Client: The target is a type II toxin-antitoxin RelE/ParE family toxin from Flavobacterium: MVKEVVWSEIAELQIKLISELYELQSSKLKAKNLIKEIVTSSMVLKKFPELGTKQEVYPARNYYYRYILTGHYKLIYFISNQSIVIATVFDTRQNPEKLNIFLNENF

My starting nanobody is: EVQLVESGGGLVQPGGSLRLSCVGSGRISSIESRGWYRQAPGQEPEFLARIFFLGTTRYADSVKGRFTISRDLAKSTVYLQMDYLKPEDTAVYYCNARLIRPNGEAWGQGTQVTVSS

In silico complex, binder last:
């Protein structure tokens, strides 16, 4: 079963912000390569939608979100009828409570 | 719910320009892409432009070269820059969002654009 990978506008905003930060701290080339790696890594989910680890959300909603890792970033996704939806991209070096808040606010 | 609110419509002379804005609120995490449509009285709705992942755009032939879609993701806002307006561009302009949870579309209430001498 092959599902399409779709990116929310919020997830796209997150990779744009990541790119801008890397550009300031390193280089345009390094930022470009990171974004390509993030986007490319999501494509495995087309064939293997349940590949990612279940993402814990408090209070417990353990059936909604999964993640895969690319470097320091979680690609947070959920599986819908015909799509794998990338809901956001989260820098794991941040306070994990920020991710929990985001996921709770999107119900 | 995703809510879309258009602004920037109005009366303009032929050859003039307007910039429409579409602000999204509510469950905007559900938005995949946004586009613009218009409808004149007694006519079918007409697709104008859509902006997709990584900024890819699509335009109807009728407006290509005159209309430009753009966005500010941080503000959850999509714009339609309309140049060289003609009386034929007179219509209500609607913002549309394609949604991914649940699958579907959201529509704004529309903003009137009138091109007249």
């Amino acid at each position: 079963m092959v599902k399409e990978v779709v990116w929310s506008e919020i997830a796209e905003l997150q990779i744009k912000l990541i790119s801008e930060l890397y550009e300031l701290q390193s280089s345009k080339l390094k930022a470009k390569n990171l974004i390509k790696e993030i986007v490319t890594s999501s494509m495995v989910l087309k064939k293997f939608p349940e590949l990612g680890t279940k993402q814990e959300v408090y209070p417990a909603r353990n059936y909604y979100y999964r993640y895969i890792l690319t470097g320091h970033y979680k690609l947070i996704y959920f599986i819908s009828n015909q799509s794998i939806v990338i809901a956001t991209v989260f820098d794991t070096r941040q306070n994990p409570e920020k991710l929990n808040i985001f996921l709770n606010e999107n119900f | 719910e995703v809510q879309l609110v258009e602004s920037g419509g109005g009366l303009v002379q032929p050859g003039g320009s307007l910039r429409l804005s579409c602000v999204g609120s509510g469950r905007i995490s559900s938005i995949e892409s946004r586009g613009w449509y218009r409808q004149a009285p007694g006519q079918e709705p007409e697709f104008l432009a859509r902006i997709f992942f990584l900024g890819t755009t699509r335009y109807a032939d009728s407006v290509k070269g005159r209309f430009t879609i753009s966005r500010d993701l941080a503000k959850s806002t999509v714009y339609l820059q309309m140049d060289y307006l003609k009386p034929e561009d007179t219509a209500v302009y609607y913002c549309n969002a394609r949604l991914i949870r649940p699958n579907g579309e959201a529509w704004g209430q529309g903003t009137q654009v009138t091109v007249s001498s």

How does it sit?

Consultant: The structures and effects I describe are computed rather than measured, and real binding may differ. Numbering is sequential along each chain.

The nanobody gathers around the target helix bearing Glu9 and Glu12. In CDR1, Arg34 forms a salt bridge with Glu9 and Ile31 makes a backbone hydrogen bond to it, while Ile28, Ser29 and Glu32 meet target Ile10, Asn106 and Val6, respectively. In CDR2, Phe53 lies against target Trp7, Glu12, Ile15 and Val39. Framework Arg71 pairs with Glu12, and Leu73 rests on the same helix. In CDR3, Ile100 and Arg101 reach target strand residues Val85 and Phe78.

Client: For the first round, does I31T/F52M reduce the hold on the target?

Consultant: Yes, the predicted hold is greatly reduced, with no reliable placement. Binder Ile31 rests against target Glu9, whereas Phe52 only grazes Glu12. Threonine can keep a backbone hydrogen bond, so lost hydrophobic bulk or altered loop shape may be responsible.

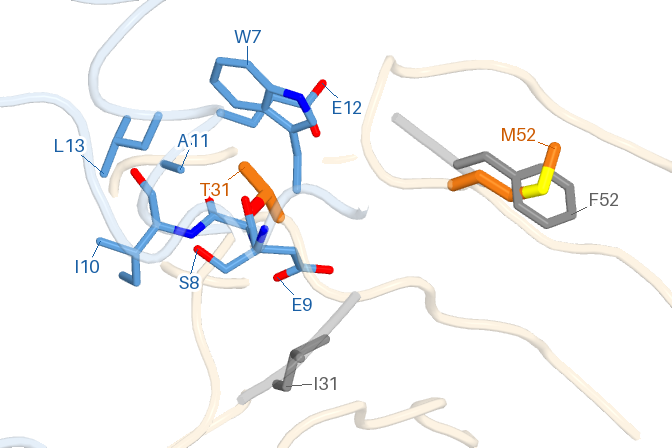
I31T/F52M overlaid on the earlier pose near target Glu9 and Glu12, with old side chains gray, new ones orange and target residues blue. The close-ups each come from a single predicted structure, whose polar contacts are dashed; a bond that most other predictions lack is treated as absent in the text.

Client: Does R34K/L54Q make it a weaker binder?

Consultant: Stronger, in fact, by prediction. Binder Lys34 keeps the salt bridge to target Glu9, and Gln54 keeps the backbone hydrogen bond to Glu12. These unchanged contacts don't explain the gain. Both swaps carry forward into the best design so far.

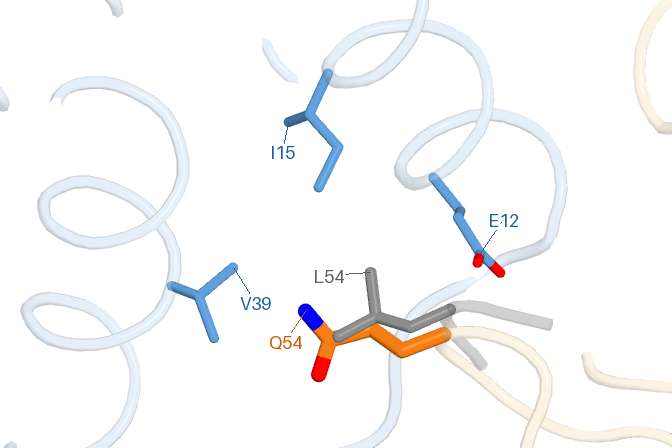
L54Q beside target Glu12, Ile15 and Val39.

Client: What does I28V/S29D do to the strength of the complex?

Consultant: It is predicted to weaken it sharply, leaving no dependable pose. In the best design so far, Ile28 touches target Ile10, and Ser29 nestles against Ile10, Phe102 and Phe107 while hydrogen bonding to Asn106. Aspartate may be uncomfortable in that largely hydrophobic spot, and valine shortens the reach to Ile10.

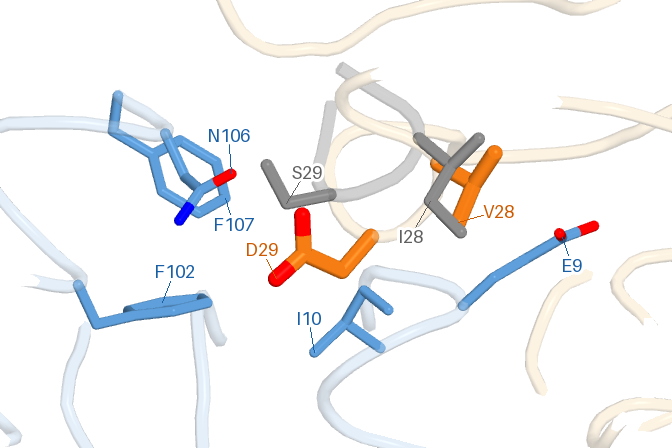
I28V/S29D overlaid on the earlier pose near target Ile10, Phe102, Asn106 and Phe107.

Client: Is Q54N/R101Y beneficial, detrimental or neutral?

Consultant: Highly detrimental in the model, which cannot place the binder with confidence. Binder Arg101 lies along target Tyr63 and Phe78 and hydrogen bonds to Tyr65. Arginine's long, flat-tipped side chain suits aromatic neighbors, and tyrosine may not reproduce that fit, though shortening Gln54 could also matter.

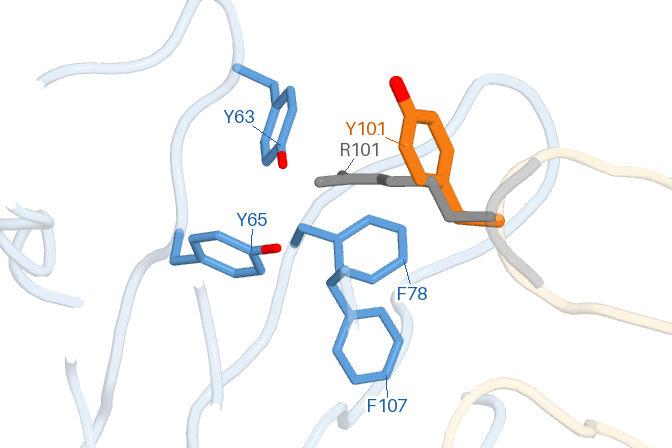
R101Y overlaid on the earlier pose near target Tyr63, Tyr65 and Phe78.

Client: How would S29D/I100W change the interaction?

Consultant: It would be expected to weaken it greatly, and no clear pose emerges. Binder Ile100 sits against target Ser8 and Val85, where tryptophan may be too bulky. But Asp29 appears in another poor variant too, so I cannot single out the tryptophan.

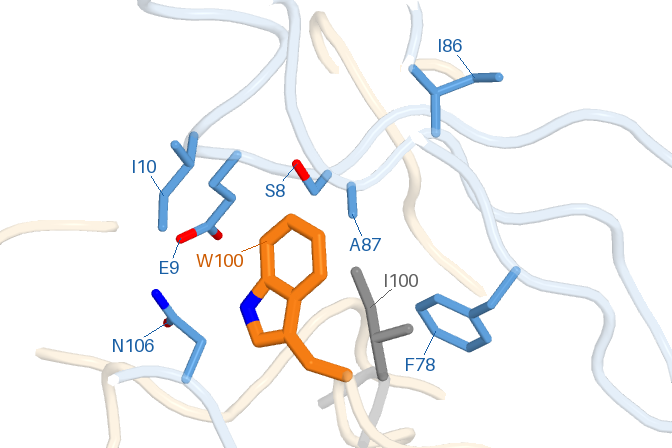
I100W near target Ser8, Glu9, Ile10 and Phe78.

Client: Would Q54W/R101L leave binding unaffected?

Consultant: No, predicted binding drops steeply, and the placement is uncertain. Leucine cannot make binder Arg101's hydrogen bond to target Tyr65, and tryptophan at 54 may crowd the backbone contact with Glu12.

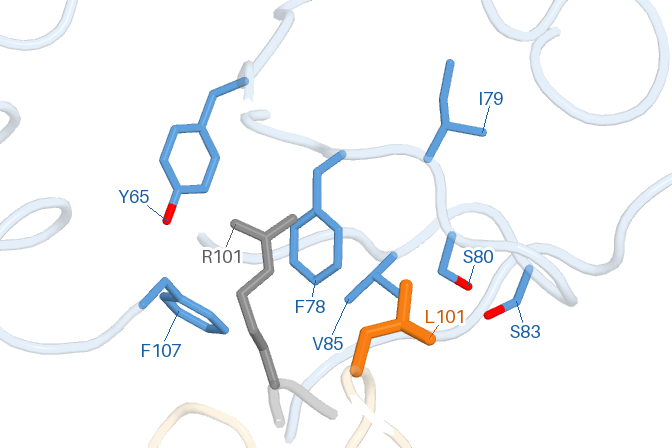
R101L overlaid on the earlier pose near target Tyr65, Phe78 and Val85.

Client: Does R27L/F53K loosen the hold?

Consultant: Yes, severely in the prediction, with no convincing pose. Binder Arg27 only brushes target Glu105 and Asn106, so I suspect the other swap more. It replaces Phe53's ring with a charge beside hydrophobic Trp7, Ile15 and Val39.

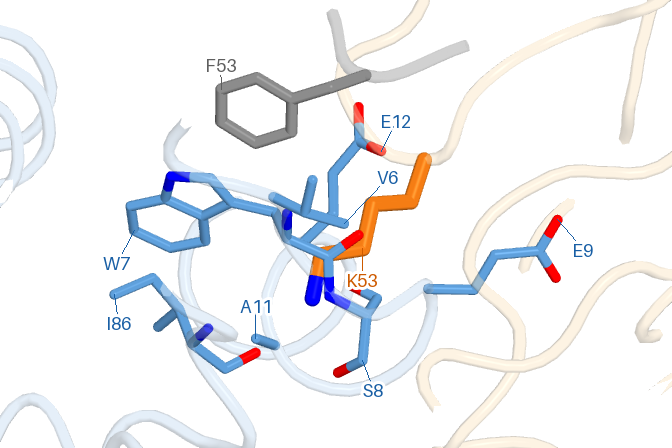
F53K overlaid on the earlier pose near target Trp7, Glu9 and Glu12.

Client: Is the binder weaker with I28P/K34G?

Consultant: Yes, it is predicted to be much weaker, and finds no settled position. Glycine removes the charge that binder Lys34 offers target Glu9. Proline may also bend CDR1 where Ile28 meets target Ile10.

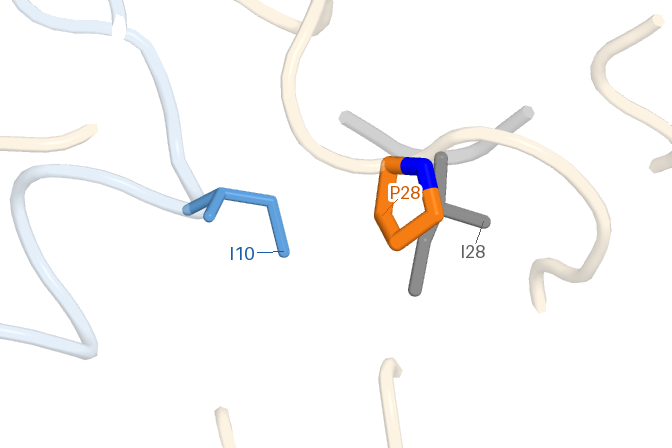
I28P overlaid on the earlier pose beside target Ile10.

Client: What does Q54F/R101K do to the complex?

Consultant: It greatly weakens the modelled complex. Binder Phe54 keeps the backbone bond to target Glu12 and adds contact with Ile15 and Val39. But Lys101 loses the Tyr65 hydrogen bond and only skims Phe78 and Asn106. CDR1 also loses Ile28's contact with Ile10 and Ser29's with Phe107 and the Asn106 backbone. Positive charge alone may not suffice at 101.

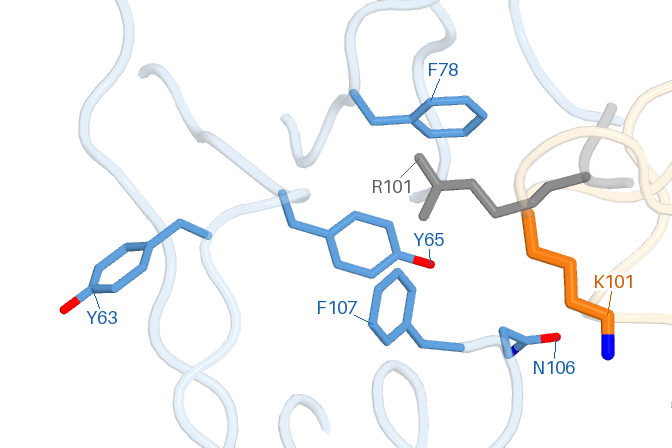
R101K near target Tyr63, Tyr65, Phe78 and Asn106.

Client: Which label fits I28E/F53Q: beneficial, detrimental or neutral?

Consultant: Strongly detrimental, as computed. The binder adopts a different pose, with neither new residue in steady contact. Polar side chains probably serve poorly where Ile28 meets target Ile10 and Phe53 covers the Trp7 patch.

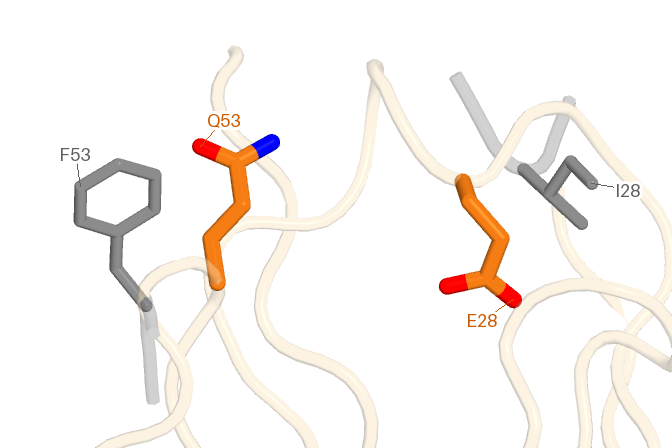
I28E/F53Q with the old binder overlaid on the new pose, and no target residue near enough to draw.

Client: How would K34H/R101V alter the interaction?

Consultant: The model expects it to be far weaker and offers no trustworthy pose. Histidine is shorter than lysine and mostly uncharged, a poor partner for target Glu9. Valine lacks both arginine's reach and its ability to hydrogen bond with target Tyr65.

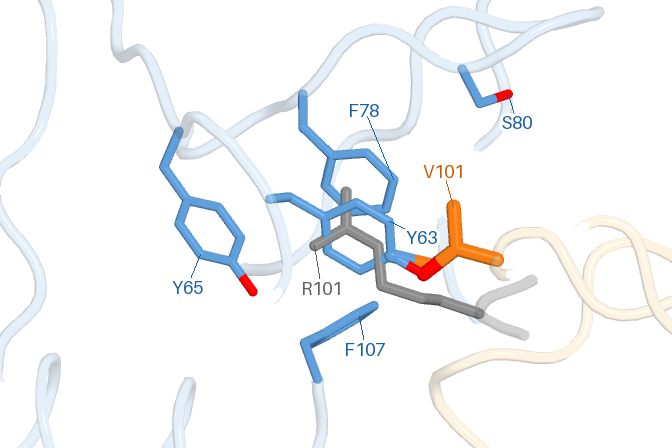
R101V near target Tyr63, Tyr65 and Phe78.

Client: Is binding unaffected by S30N/I100V?

Consultant: No, predicted binding rises. Binder Ser30 has no steady contact, while Asn30 lightly touches target Asn106. Val100 keeps Val85 and trades Ser8 for Phe78, perhaps a better hydrophobic match, though the credit cannot be divided. Both swaps join the best design so far.

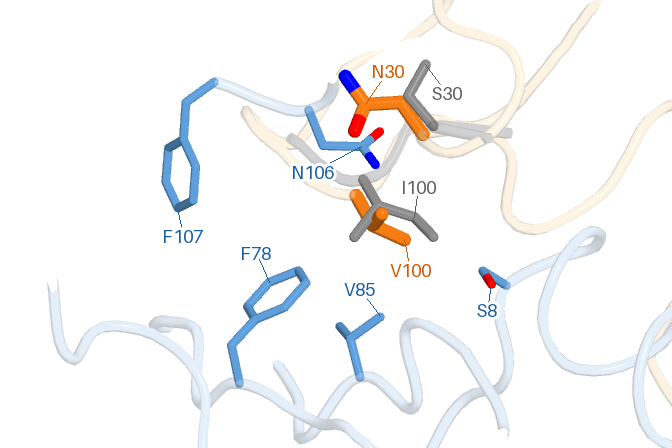
S30N/I100V near target Ser8, Phe78, Val85 and Asn106.

Client: Does S29R/F53W reduce the hold?

Consultant: Yes, the expected hold falls a long way, and no pose is credible. Binder Ser29 now rests against target Asn106, where arginine may not fit. Tryptophan keeps 53 aromatic but could be too large for the site between Trp7, Ile15 and Val39.

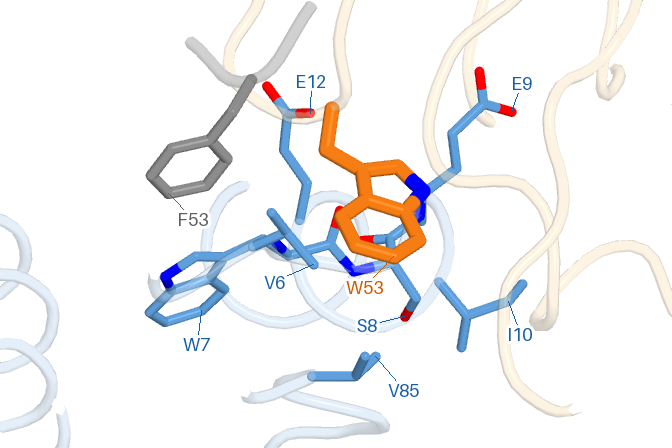
F53W overlaid on the earlier pose near target Val6, Trp7 and Glu12.

Client: Does S33K/R101W make a weaker binder?

Consultant: Yes, far weaker by prediction. Binder Ser33 grazes target Glu9, but Lys33 makes no lasting contact despite its complementary charge. Trp101 lies against Asn62 and Tyr63, giving up arginine's contacts with Tyr65 and Phe78, which may account for the loss.

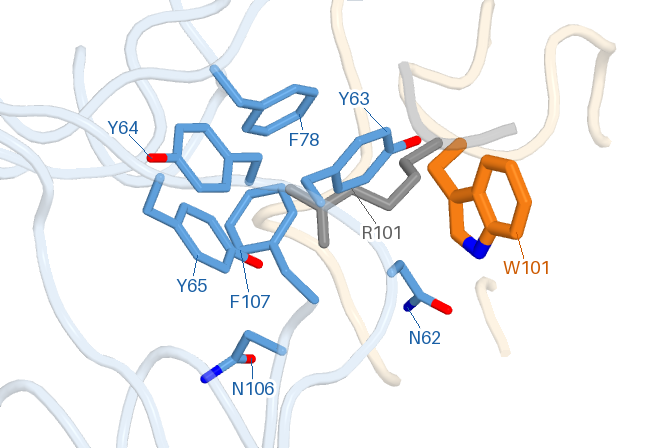
R101W near target Asn62, Tyr63, Tyr65 and Phe78.

Client: What does S29G/F53T do to the complex's strength?

Consultant: It weakens it in the model. Binder Gly29 makes a backbone hydrogen bond with target Asn106, but Thr53 only skims the stretch from Val6 to Glu12, losing Ile15 and Val39. Binder Ile31 and Glu32 let go of Glu9 and Val6. Binder Arg27 gains contacts with Asn104 and Asn106, yet nears the like-charged Arg61. Losing the ring plausibly lets the interface slip.

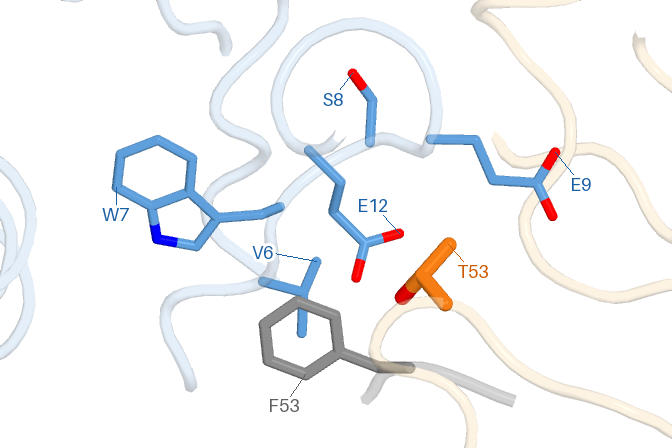
F53T near target Trp7, Glu9 and Glu12, with the old binder overlaid on the new pose.

Client: Would you call S33N/K34Y beneficial, detrimental or neutral?

Consultant: Very detrimental, according to a prediction that leaves the pose unresolved. Tyrosine cannot replace binder Lys34's salt bridge to target Glu9. That seems likelier to matter than Ser33's faint contact with the same residue.

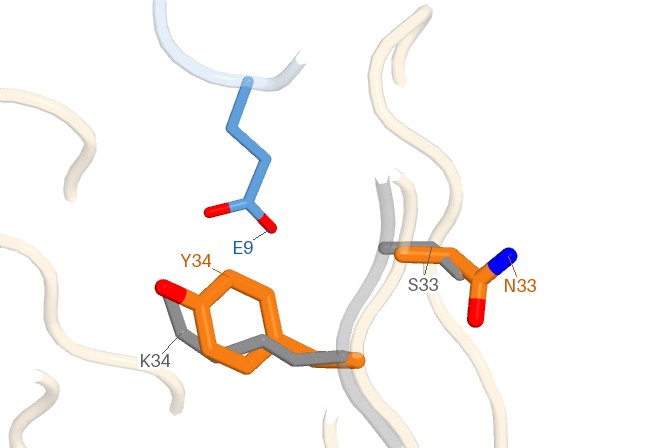
S33N/K34Y overlaid on the earlier pose beside target Glu9.

Client: How would R27T/R101L change the interaction?

Consultant: It would weaken the predicted interaction greatly, with no reliable placement. Binder Arg27 merely skirts the target's C-terminal end, whereas Arg101 engages Tyr65 and Phe78. I suspect the loss of Arg101, since every variant replacing it fares badly, although always alongside another swap.

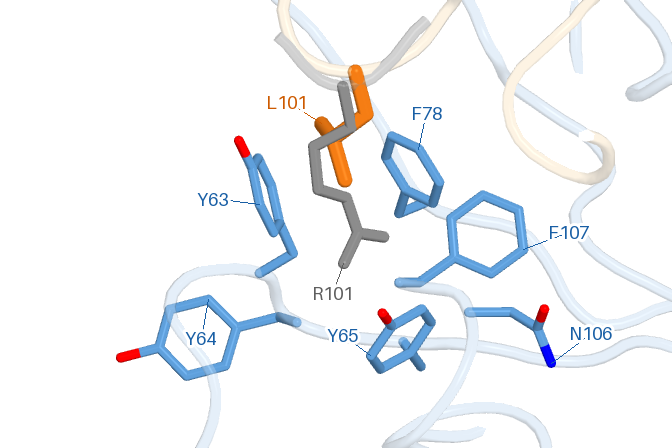
R101L near target Tyr63, Tyr65 and Phe78.

Client: Which design is best overall?

Consultant: The one carrying S30N/R34K/L54Q/I100V. It is predicted to be far better than the start, though confidence in its interface is only moderate. Its sequence is: EVQLVESGGGLVQPGGSLRLSCVGSGRISNIESKGWYRQAPGQEPEFLARIFFQGTTRYADSVKGRFTISRDLAKSTVYLQMDYLKPEDTAVYYCNARLVRPNGEAWGQGTQVTVSS

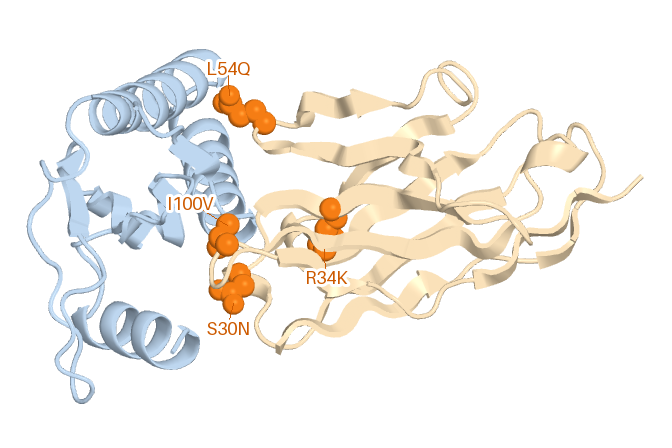
The whole final complex, with the target pale blue, the binder pale orange and side chains that differ from the start as orange spheres.

Client: So what does this target want from a binder?

Consultant: The predictions favor positive partners for its acidic helix: lysine or arginine at binder position 34 for Glu9, and Arg71 for Glu12. They favor Phe53 on the Trp7, Ile15 and Val39 patch, with hydrophobic Ile28, Ile31 and Leu73 along the helix, and Gln54 offering its backbone to Glu12. In CDR3, they favor a compact hydrophobic residue at 100 against Phe78 and Val85, and Arg101 reaching Tyr65, with Asn103 hydrogen bonding to target Gln82.

They disfavor charged residues at 29, losing the charge at 34, and replacing Phe53 or Arg101, even with similar side chains. Because all swaps come in pairs, each preference is an inference, but the predicted gains come from modest changes that preserve these anchors.